The surface this nanobody covers lies where a helical stretch of the target meets several strands and their connecting loops. It offers methionine and aromatic side chains for packing, along with an aspartate, a serine and exposed backbone for polar contacts. The target is a DUF2288 domain-containing protein from Pseudomonadota.

Target sequence: MTNPKEILRAKVNLETAQMQWREMQRYFASGAAIFVAPELDLVETAYQMSEDNAPLISQWMAAGQFGKVTDEQAQVWWDADAVLWAVVVSPWVLVQPAGDDN

Starting nanobody: QVQLVESGGGLVQAGDSLRLSCAASGRFFSLLTLGWFRQAPGKERERVASIGSFDGRTDYADSVKGRFTISRDNAKRTLYLQMNTLKPEDTAVYYCAAKDLRGDEYWGQGTQVTVSS

Predicted starting complex, target first:
């Protein structure tokens, strides 16, 4: 028996995709791209953000784990032709480095 | 989108205290940088105080330092301005303002504060 929260997490998981950073420039240019640190679970982060969990979002932001993609980070990813995990929490797009997946 | 509504303004005497509130509607309040601005008749709008989204860092105009305190309650989606030791020169319309991560600005309609001597 599924509960509403498990349904929402499953939907976020299905909507999570790997994308090349160079294909995401419209989101970066509009300020809609949000960095999620590699140590966070992207699906759970997107779910909690979709629930507007203010205490947890504030904690992540204070720890530098969640925030606007900076010009400096965007350039690093552009030069590297980086592939990132991405998920939409409208109007935002959460992006996360792929970590140690080679 | 964010909508902001100020309350708590009024007529007070010099030396009195007053607390302004700004209720926010919409999502993602915790991501907003928030501030109070004021505009006296015949003058340009000026920043009074601001409070950051993630570290809670505050900044104040020199004219209000030590007398005014900005704070926020993310759970209640509310911004506050505690105004102590009010002076006639604090008389103005006070505006709540917000800026999101995209740089979009949102403004309230303002609340009148009048300080008589």
């Amino acid at each position: 028996m599924t509960n509403p929260k498990e349904i929402l997490r499953a939907k976020v998981n299905l909507e999570t995709a790997q994308m090349q950073w160079r294909e995401m420039q419209r989101y970066f240019a509009s300020g809609a791209a949000i960095f999620v640190a590699p140590e966070l679970d992207l699906v759970e982060t997107a779910y909690q953000m979709s629930e507007d969990n203010a205490p947890l979002i504030s904690q992540w932001m204070a720890a530098g784990q969640f925030g606007k993609v900076t010009d400096e980070q965007a350039q690093v990813w552009w030069d590297a032709d980086a592939v990132l995990w991405a998920v939409v929490v409208s109007p935002w797009v959460l992006v996360q480095p792929a970590g140690d997946d080679n | 989108q964010v909508q902001l509504v100020e309350s708590g303004g009024g007529l007070v005497q010099a030396g009195d205290s007053l607390r302004l509130s700004c209720a926010a509607s919409g999502r993602f309040f915790s991501l907003l940088t928030l501030g109070w601005f004021r505009q006296a008749p015949g003058k340009e709008r000026e920043r009074v105080a601001s409070i950051g989204s993630f570290d809670g860092r505050t900044d104040y105009a020199d004219s209000v330092k030590g007398r005014f305190t900005i704070s926020r309650d993310n759970a209640k989606r509310t911004l506050y301005l505690q105004m102590n030791t009010l002076k006639p020169e604090d008389t103005a319309v006070y505006y709540c303002a917000a800026k999101d991560l995209r740089g979009d600005e949102y403004w309230g309609q303002g609340t009148q504060v009048t300080v008589s001597s």

Every structure and every change in binding here is predicted, not measured. Numbering runs sequentially along each chain, without an antibody scheme.

In the starting model, the binder's CDR1 lays F28 against target M49 and W92, and L31 against target M61 and F66. The F28 backbone hydrogen-bonds to target D52, and binder R27 to the backbone of target S50. From CDR2, F54 also rests on M61. In CDR3, L101 sits against target I34, K68 and W92, with a backbone hydrogen bond to K68, while R102 leans on target G31 and W92. The framework adds a hydrogen bond from N74 to target S58 and a salt bridge from R77 to target D52. Each round starts from the best design so far, the working design.

The first round tries R27G/L31D/S53N, and the model suggests that it leaves affinity lower than before. No reliable complex emerges, so we can reason only from the old contacts. Glycine removes the side chain that bonded to target S50, and aspartate puts a charge where leucine met target M61 and F66. Burying a carboxylate there would probably be costly, but its effect can't be separated from those of the other swaps. The starting design stays.

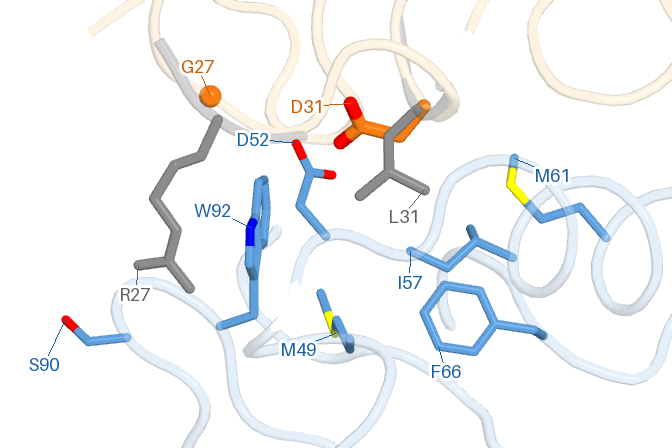
L31D and R27G laid onto the earlier pose near target M49, D52, M61 and F66, with old side chains gray, new ones orange and target residues blue. The close-ups each come from a single predicted structure, whose polar contacts are dashed; the description keeps to bonds found in a majority of the models.

For S30T/L31Y/F54V, the predicted outcome is a loss of affinity. The model can't place this variant with confidence. All three binder positions lay near target M61, with S30 only brushing it. Tyrosine may crowd the space that leucine filled, and valine offers less reach than phenylalanine, though neither idea is tested alone. None of the swaps is kept.

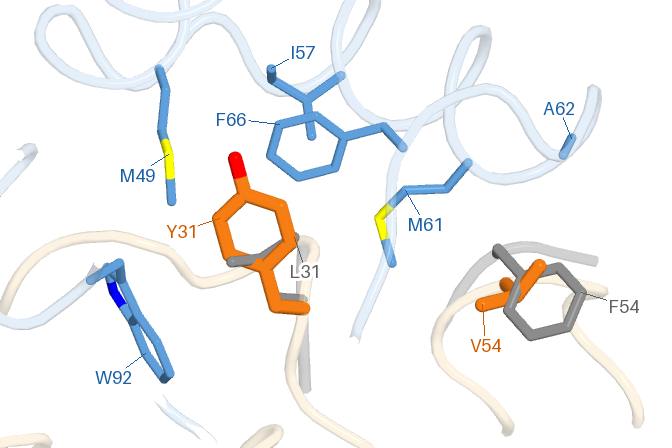
L31Y and F54V beside target I57, M61, A62 and F66.

With R27F/L31V/R102N, predicted binding deteriorates, and again there is no trustworthy pose. A phenylalanine side chain can't make arginine's hydrogen bond to target S50, valine may fall short of target M61 and F66, and asparagine lacks the long aliphatic stem that arginine can lay against target W92. Any of these could contribute, and the working design is unchanged.

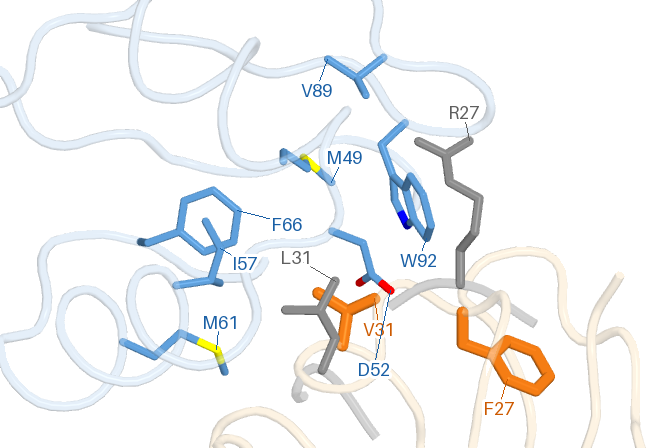
R27F and L31V with target M49, D52, M61, F66 and W92.

The F28R/L31I/R102Y variant is predicted to bind the target worse. Its placement is uncertain, but one plausible cost is trading the ring that lay on target M49 and W92 for a flexible, charged chain. Isoleucine also moves the branch point at binder position 31, and tyrosine brings a rigid ring close to target G31. This set is dropped too.

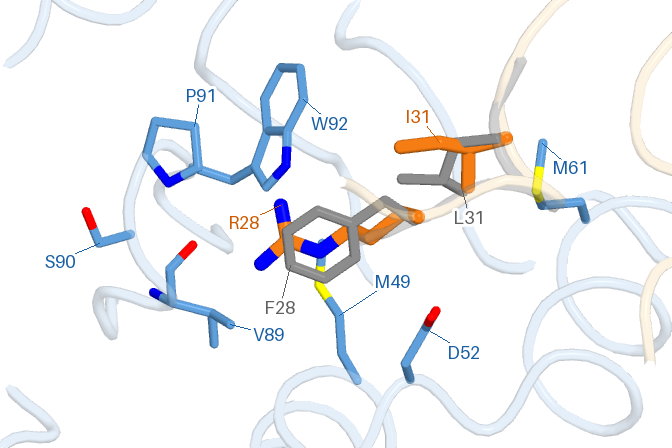
F28R and L31I laid onto the earlier pose, among target M49, D52, M61 and W92.

Once F54Q is made, the modelled interaction is greatly strengthened. This is a lone swap in CDR2, so the gain belongs to it. Phenylalanine pressed on target M61, whereas glutamine only grazes M61, A62, F66 and G67. Over in CDR1, binder S30 picks up hydrogen bonds to target S58 and the backbone of A54. My reading is that a slimmer, polar side chain suits this edge of the site and lets the neighbouring loop settle against the helix, since glutamine's own light contacts hardly explain so large a change. F54Q enters the working design.

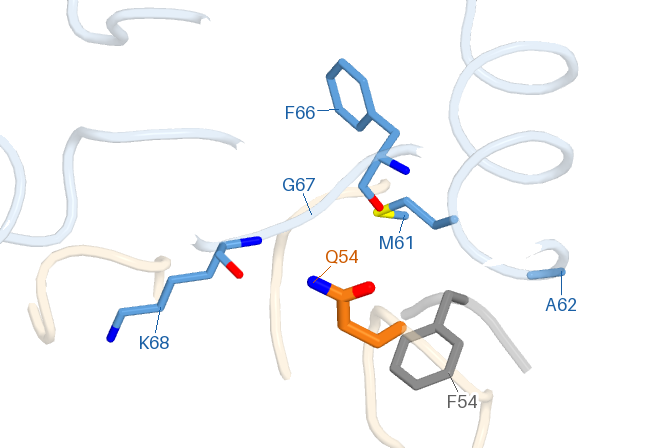
F54Q next to target M61, A62, F66, G67 and K68.

F28N/S53A/Q54F yields a binder expected to grip the target far less firmly than the working design. The model finds no convincing arrangement for it. The set undoes the glutamine that just helped, and it replaces the ring against target M49 and W92 with a small polar amide. Both are reasonable suspects, and the variant is set aside.

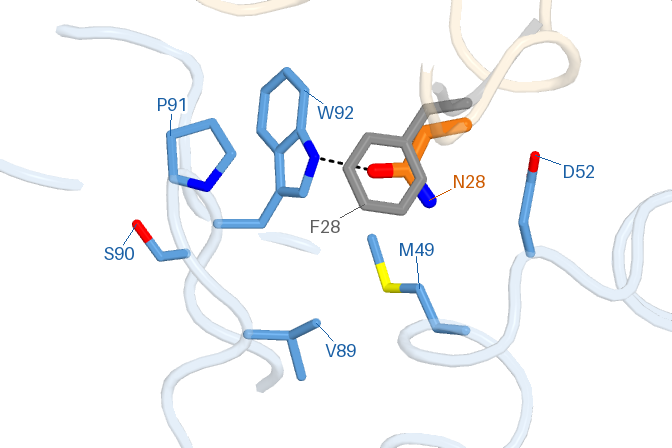
F28N with target M49, D52, P91 and W92.

The model suggests that S30E/S53L/L101S leaves affinity much lower than before. Without a dependable pose, the old contacts are again our guide. Binder S30 fitted closely against target A54, I57 and S58, where a longer, charged glutamate may not be accommodated. Serine at 101 would give up most of leucine's packing on target I34, K68 and W92, while leucine at 53 adds bulk near target M61. Nothing carries forward.

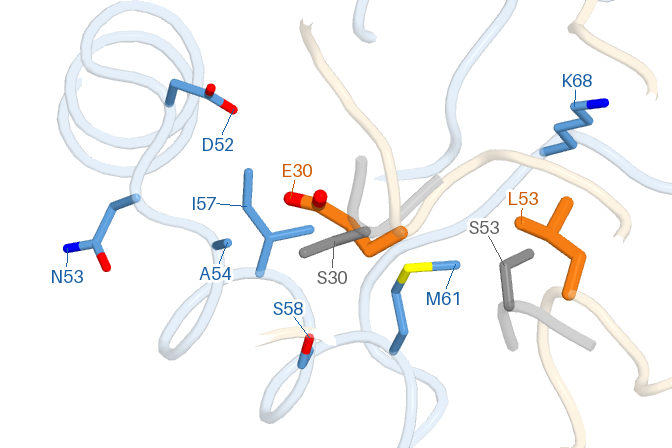
S30E and S53L near target A54, I57, S58 and M61.

For F28Y alone, the prediction is essentially no change in affinity. Tyrosine covers target M49 and W92 as phenylalanine did, and its backbone keeps the hydrogen bond to target D52. The site appears to tolerate the extra hydroxyl without making use of it, and the working design retains F28.

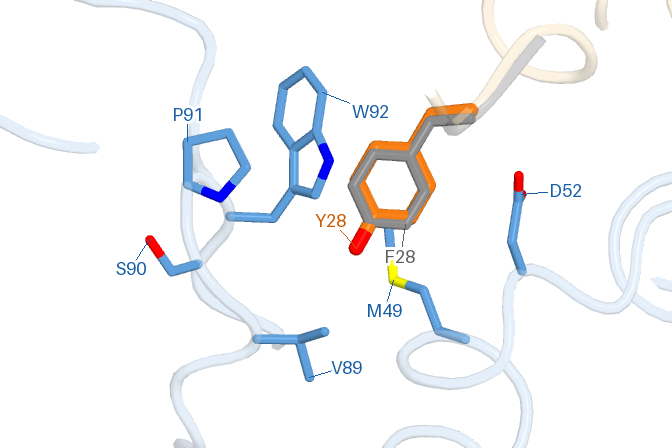
F28Y beside target M49, D52 and W92.

With S30V/R102L/D104N, predicted binding improves. Valine gives up serine's hydrogen bonds to the target helix and instead makes nonpolar contact with A54, I57 and M61. In CDR3, leucine keeps arginine's contacts with target G31 and W92 and adds A32 and P91, a largely nonpolar patch that should suit it. Binder position 104 has no steady contact before or after. There is a price, as binder L101 loses its packing on target I34 and its backbone hydrogen bond to K68. The added hydrophobic contact may outweigh those losses, though no single swap can take the credit. All three join the working design.

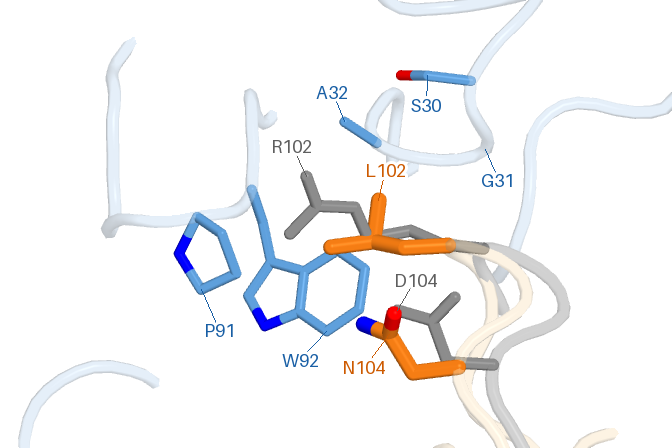
R102L and D104N with target S30, G31, A32, P91 and W92.

The V30I/L31I/S53A variant is predicted to bind far worse. These look like mild swaps, yet the model no longer settles on a pose. Binder V30 lay against the target helix, and L31 by now sits against target M61 and W92. If that packing is snug, an extra carbon at one position and a shifted branch at the next could be enough to disturb it. The working design stands.

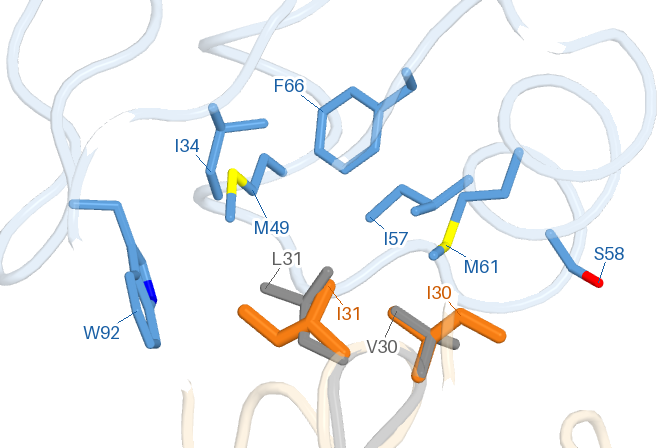
V30I and L31I among target I57, S58, M61, F66 and W92.

Once S53A is made on its own, the computed interaction is about as strong as before. Alanine, like serine, only skims target M61, so the hydroxyl seems to contribute little. That points to the isoleucines, alone or in combination with it, as the likelier trouble in the previous round. S53A is not adopted here.

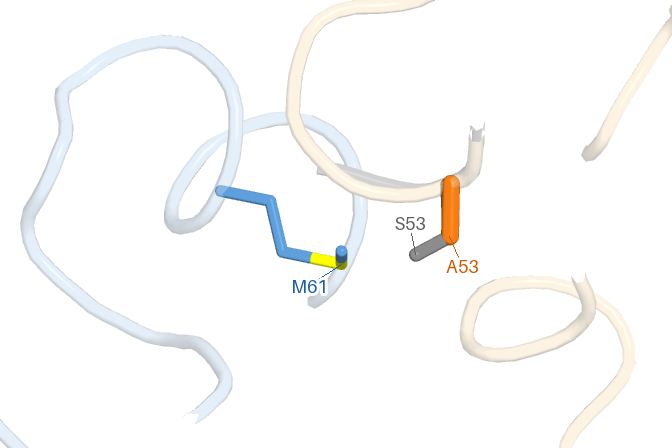
S53A beside target M61.

F28Y/T33D/S53A yields a binder that, in the model, grips the target more firmly. The swapped residues' own contacts don't explain it: Y28 keeps those of phenylalanine, A53 still only skims target M61, and binder position 33 has no steady contact as either residue. The visible change is at binder Q54, which exchanges packing on M61 for hydrogen bonds to the backbone of target M61 and F66. Because F28Y and S53A were each neutral alone, an indirect effect of T33D on the loops is tempting, but it could also take the combination. All three are carried forward.

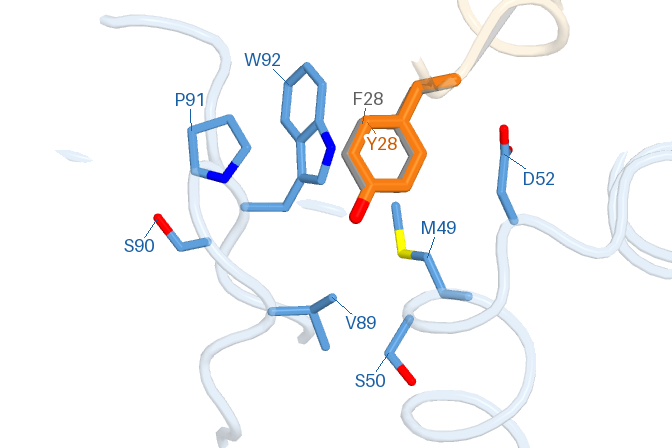
F28Y with target M49, S50, D52 and W92.

The model suggests that Q54S leaves affinity lower than before. In the working design, the glutamine hydrogen-bonds to the target backbone at M61, F66 and K68. Serine loses those bonds and makes only glancing contact with M61. Polarity alone is apparently not enough, and the position seems to need glutamine's reach and an amide that can both donate and accept. Q54 stays.

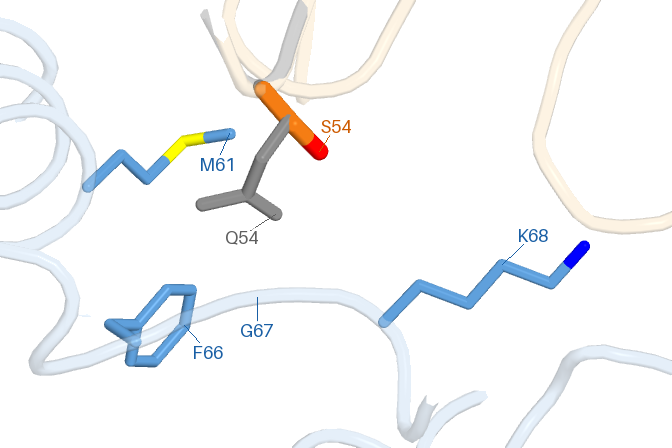
Q54S near target M61, F66, G67 and K68.

For Y28A/L31M/Q54K, the predicted outcome is a large loss of affinity. No credible complex is left to inspect. Alanine strips away the ring on target M49 and W92, methionine changes the shape presented to target M61, and lysine, though long enough, carries a charge and can't accept a hydrogen bond as glutamine can. The loss can't be divided among them, and the set is discarded.

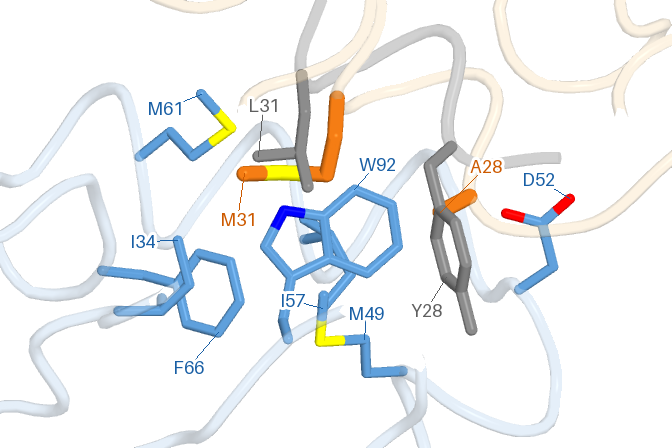
L31M and Y28A among target M49, D52, M61, F66 and W92.

With Q54F/R57S/L102R, predicted binding deteriorates sharply. This time there is a pose to read. Phenylalanine lies against target M61, G67 and K68, but without glutamine's hydrogen bonds. Arginine at 102 keeps only target W92, losing G31, A32 and P91, and binder L31 comes away from target M61. Binder position 57 makes no steady contact either way. The two reversions are the likely cause, in keeping with the earlier rounds, and the working design is retained.

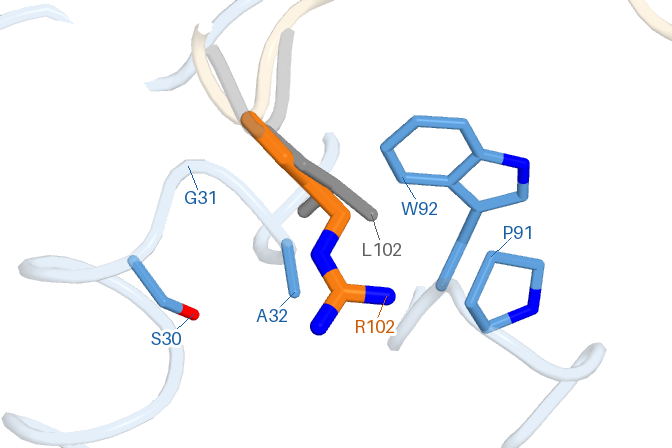
L102R beside target G31, A32, P91 and W92.

The Y28L variant is predicted to bind the target far worse. This swap alone is enough to leave the model without a reliable pose. Leucine is hydrophobic, but it lacks the broad, flat face that phenylalanine and tyrosine both present to target M49 and W92. Methionine sulfur and tryptophan are good partners for an aromatic ring, so I infer that the ring itself matters. Y28 is kept.

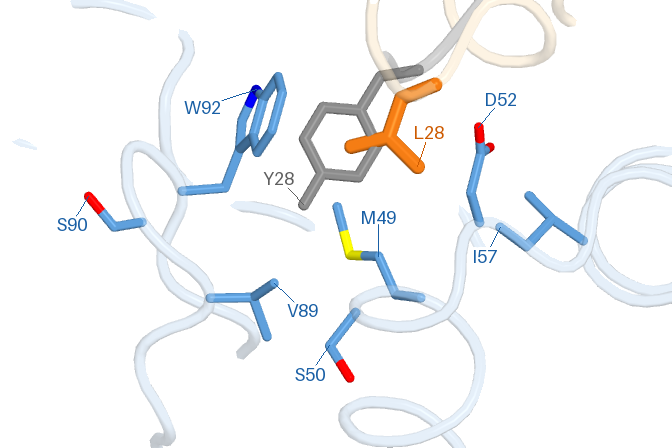
Y28L with target M49, S50, D52, I57 and W92.

The best design overall is the one from the twelfth round, which carries F28Y/S30V/T33D/S53A/F54Q/R102L/D104N relative to the start. It is predicted to bind far better than the starting nanobody, and its interface is modelled with confidence.

Final sequence: QVQLVESGGGLVQAGDSLRLSCAASGRYFVLLDLGWFRQAPGKERERVASIGAQDGRTDYADSVKGRFTISRDNAKRTLYLQMNTLKPEDTAVYYCAAKDLLGNEYWGQGTQVTVSS

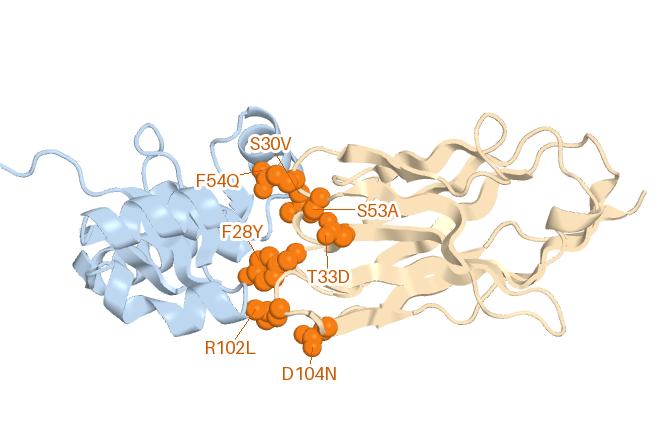
The whole final complex, with the target pale blue, the binder pale orange and the side chains that differ from the start as orange spheres.

For this target, the predictions favor a binder that packs around W92 and along the nearby helix while hydrogen-bonding to exposed backbone. The clearest preferences are an aromatic ring at binder position 28, either phenylalanine or tyrosine, against target M49 and W92, and glutamine at 54, reaching the backbone of target M61, F66 and K68. Valine at 30 against the helix and leucine at 102 on target G31, A32, P91 and W92 are favored as part of a group of swaps. Binder L31 and L101 complete the packing around W92, and every variant that changed either fared worse, though always with other swaps present. The best model also keeps polar links from binder R27, N74 and R77 to target S50, S58 and D52 respectively, none of them tested alone, and it carries D33, A53 and N104 with little or no direct contact. The predictions argue against losing the ring at 28 and against phenylalanine or a short serine at 54. More tentatively, they argue against adding charge or bulk at 30 and 31, where even conservative swaps deserve caution.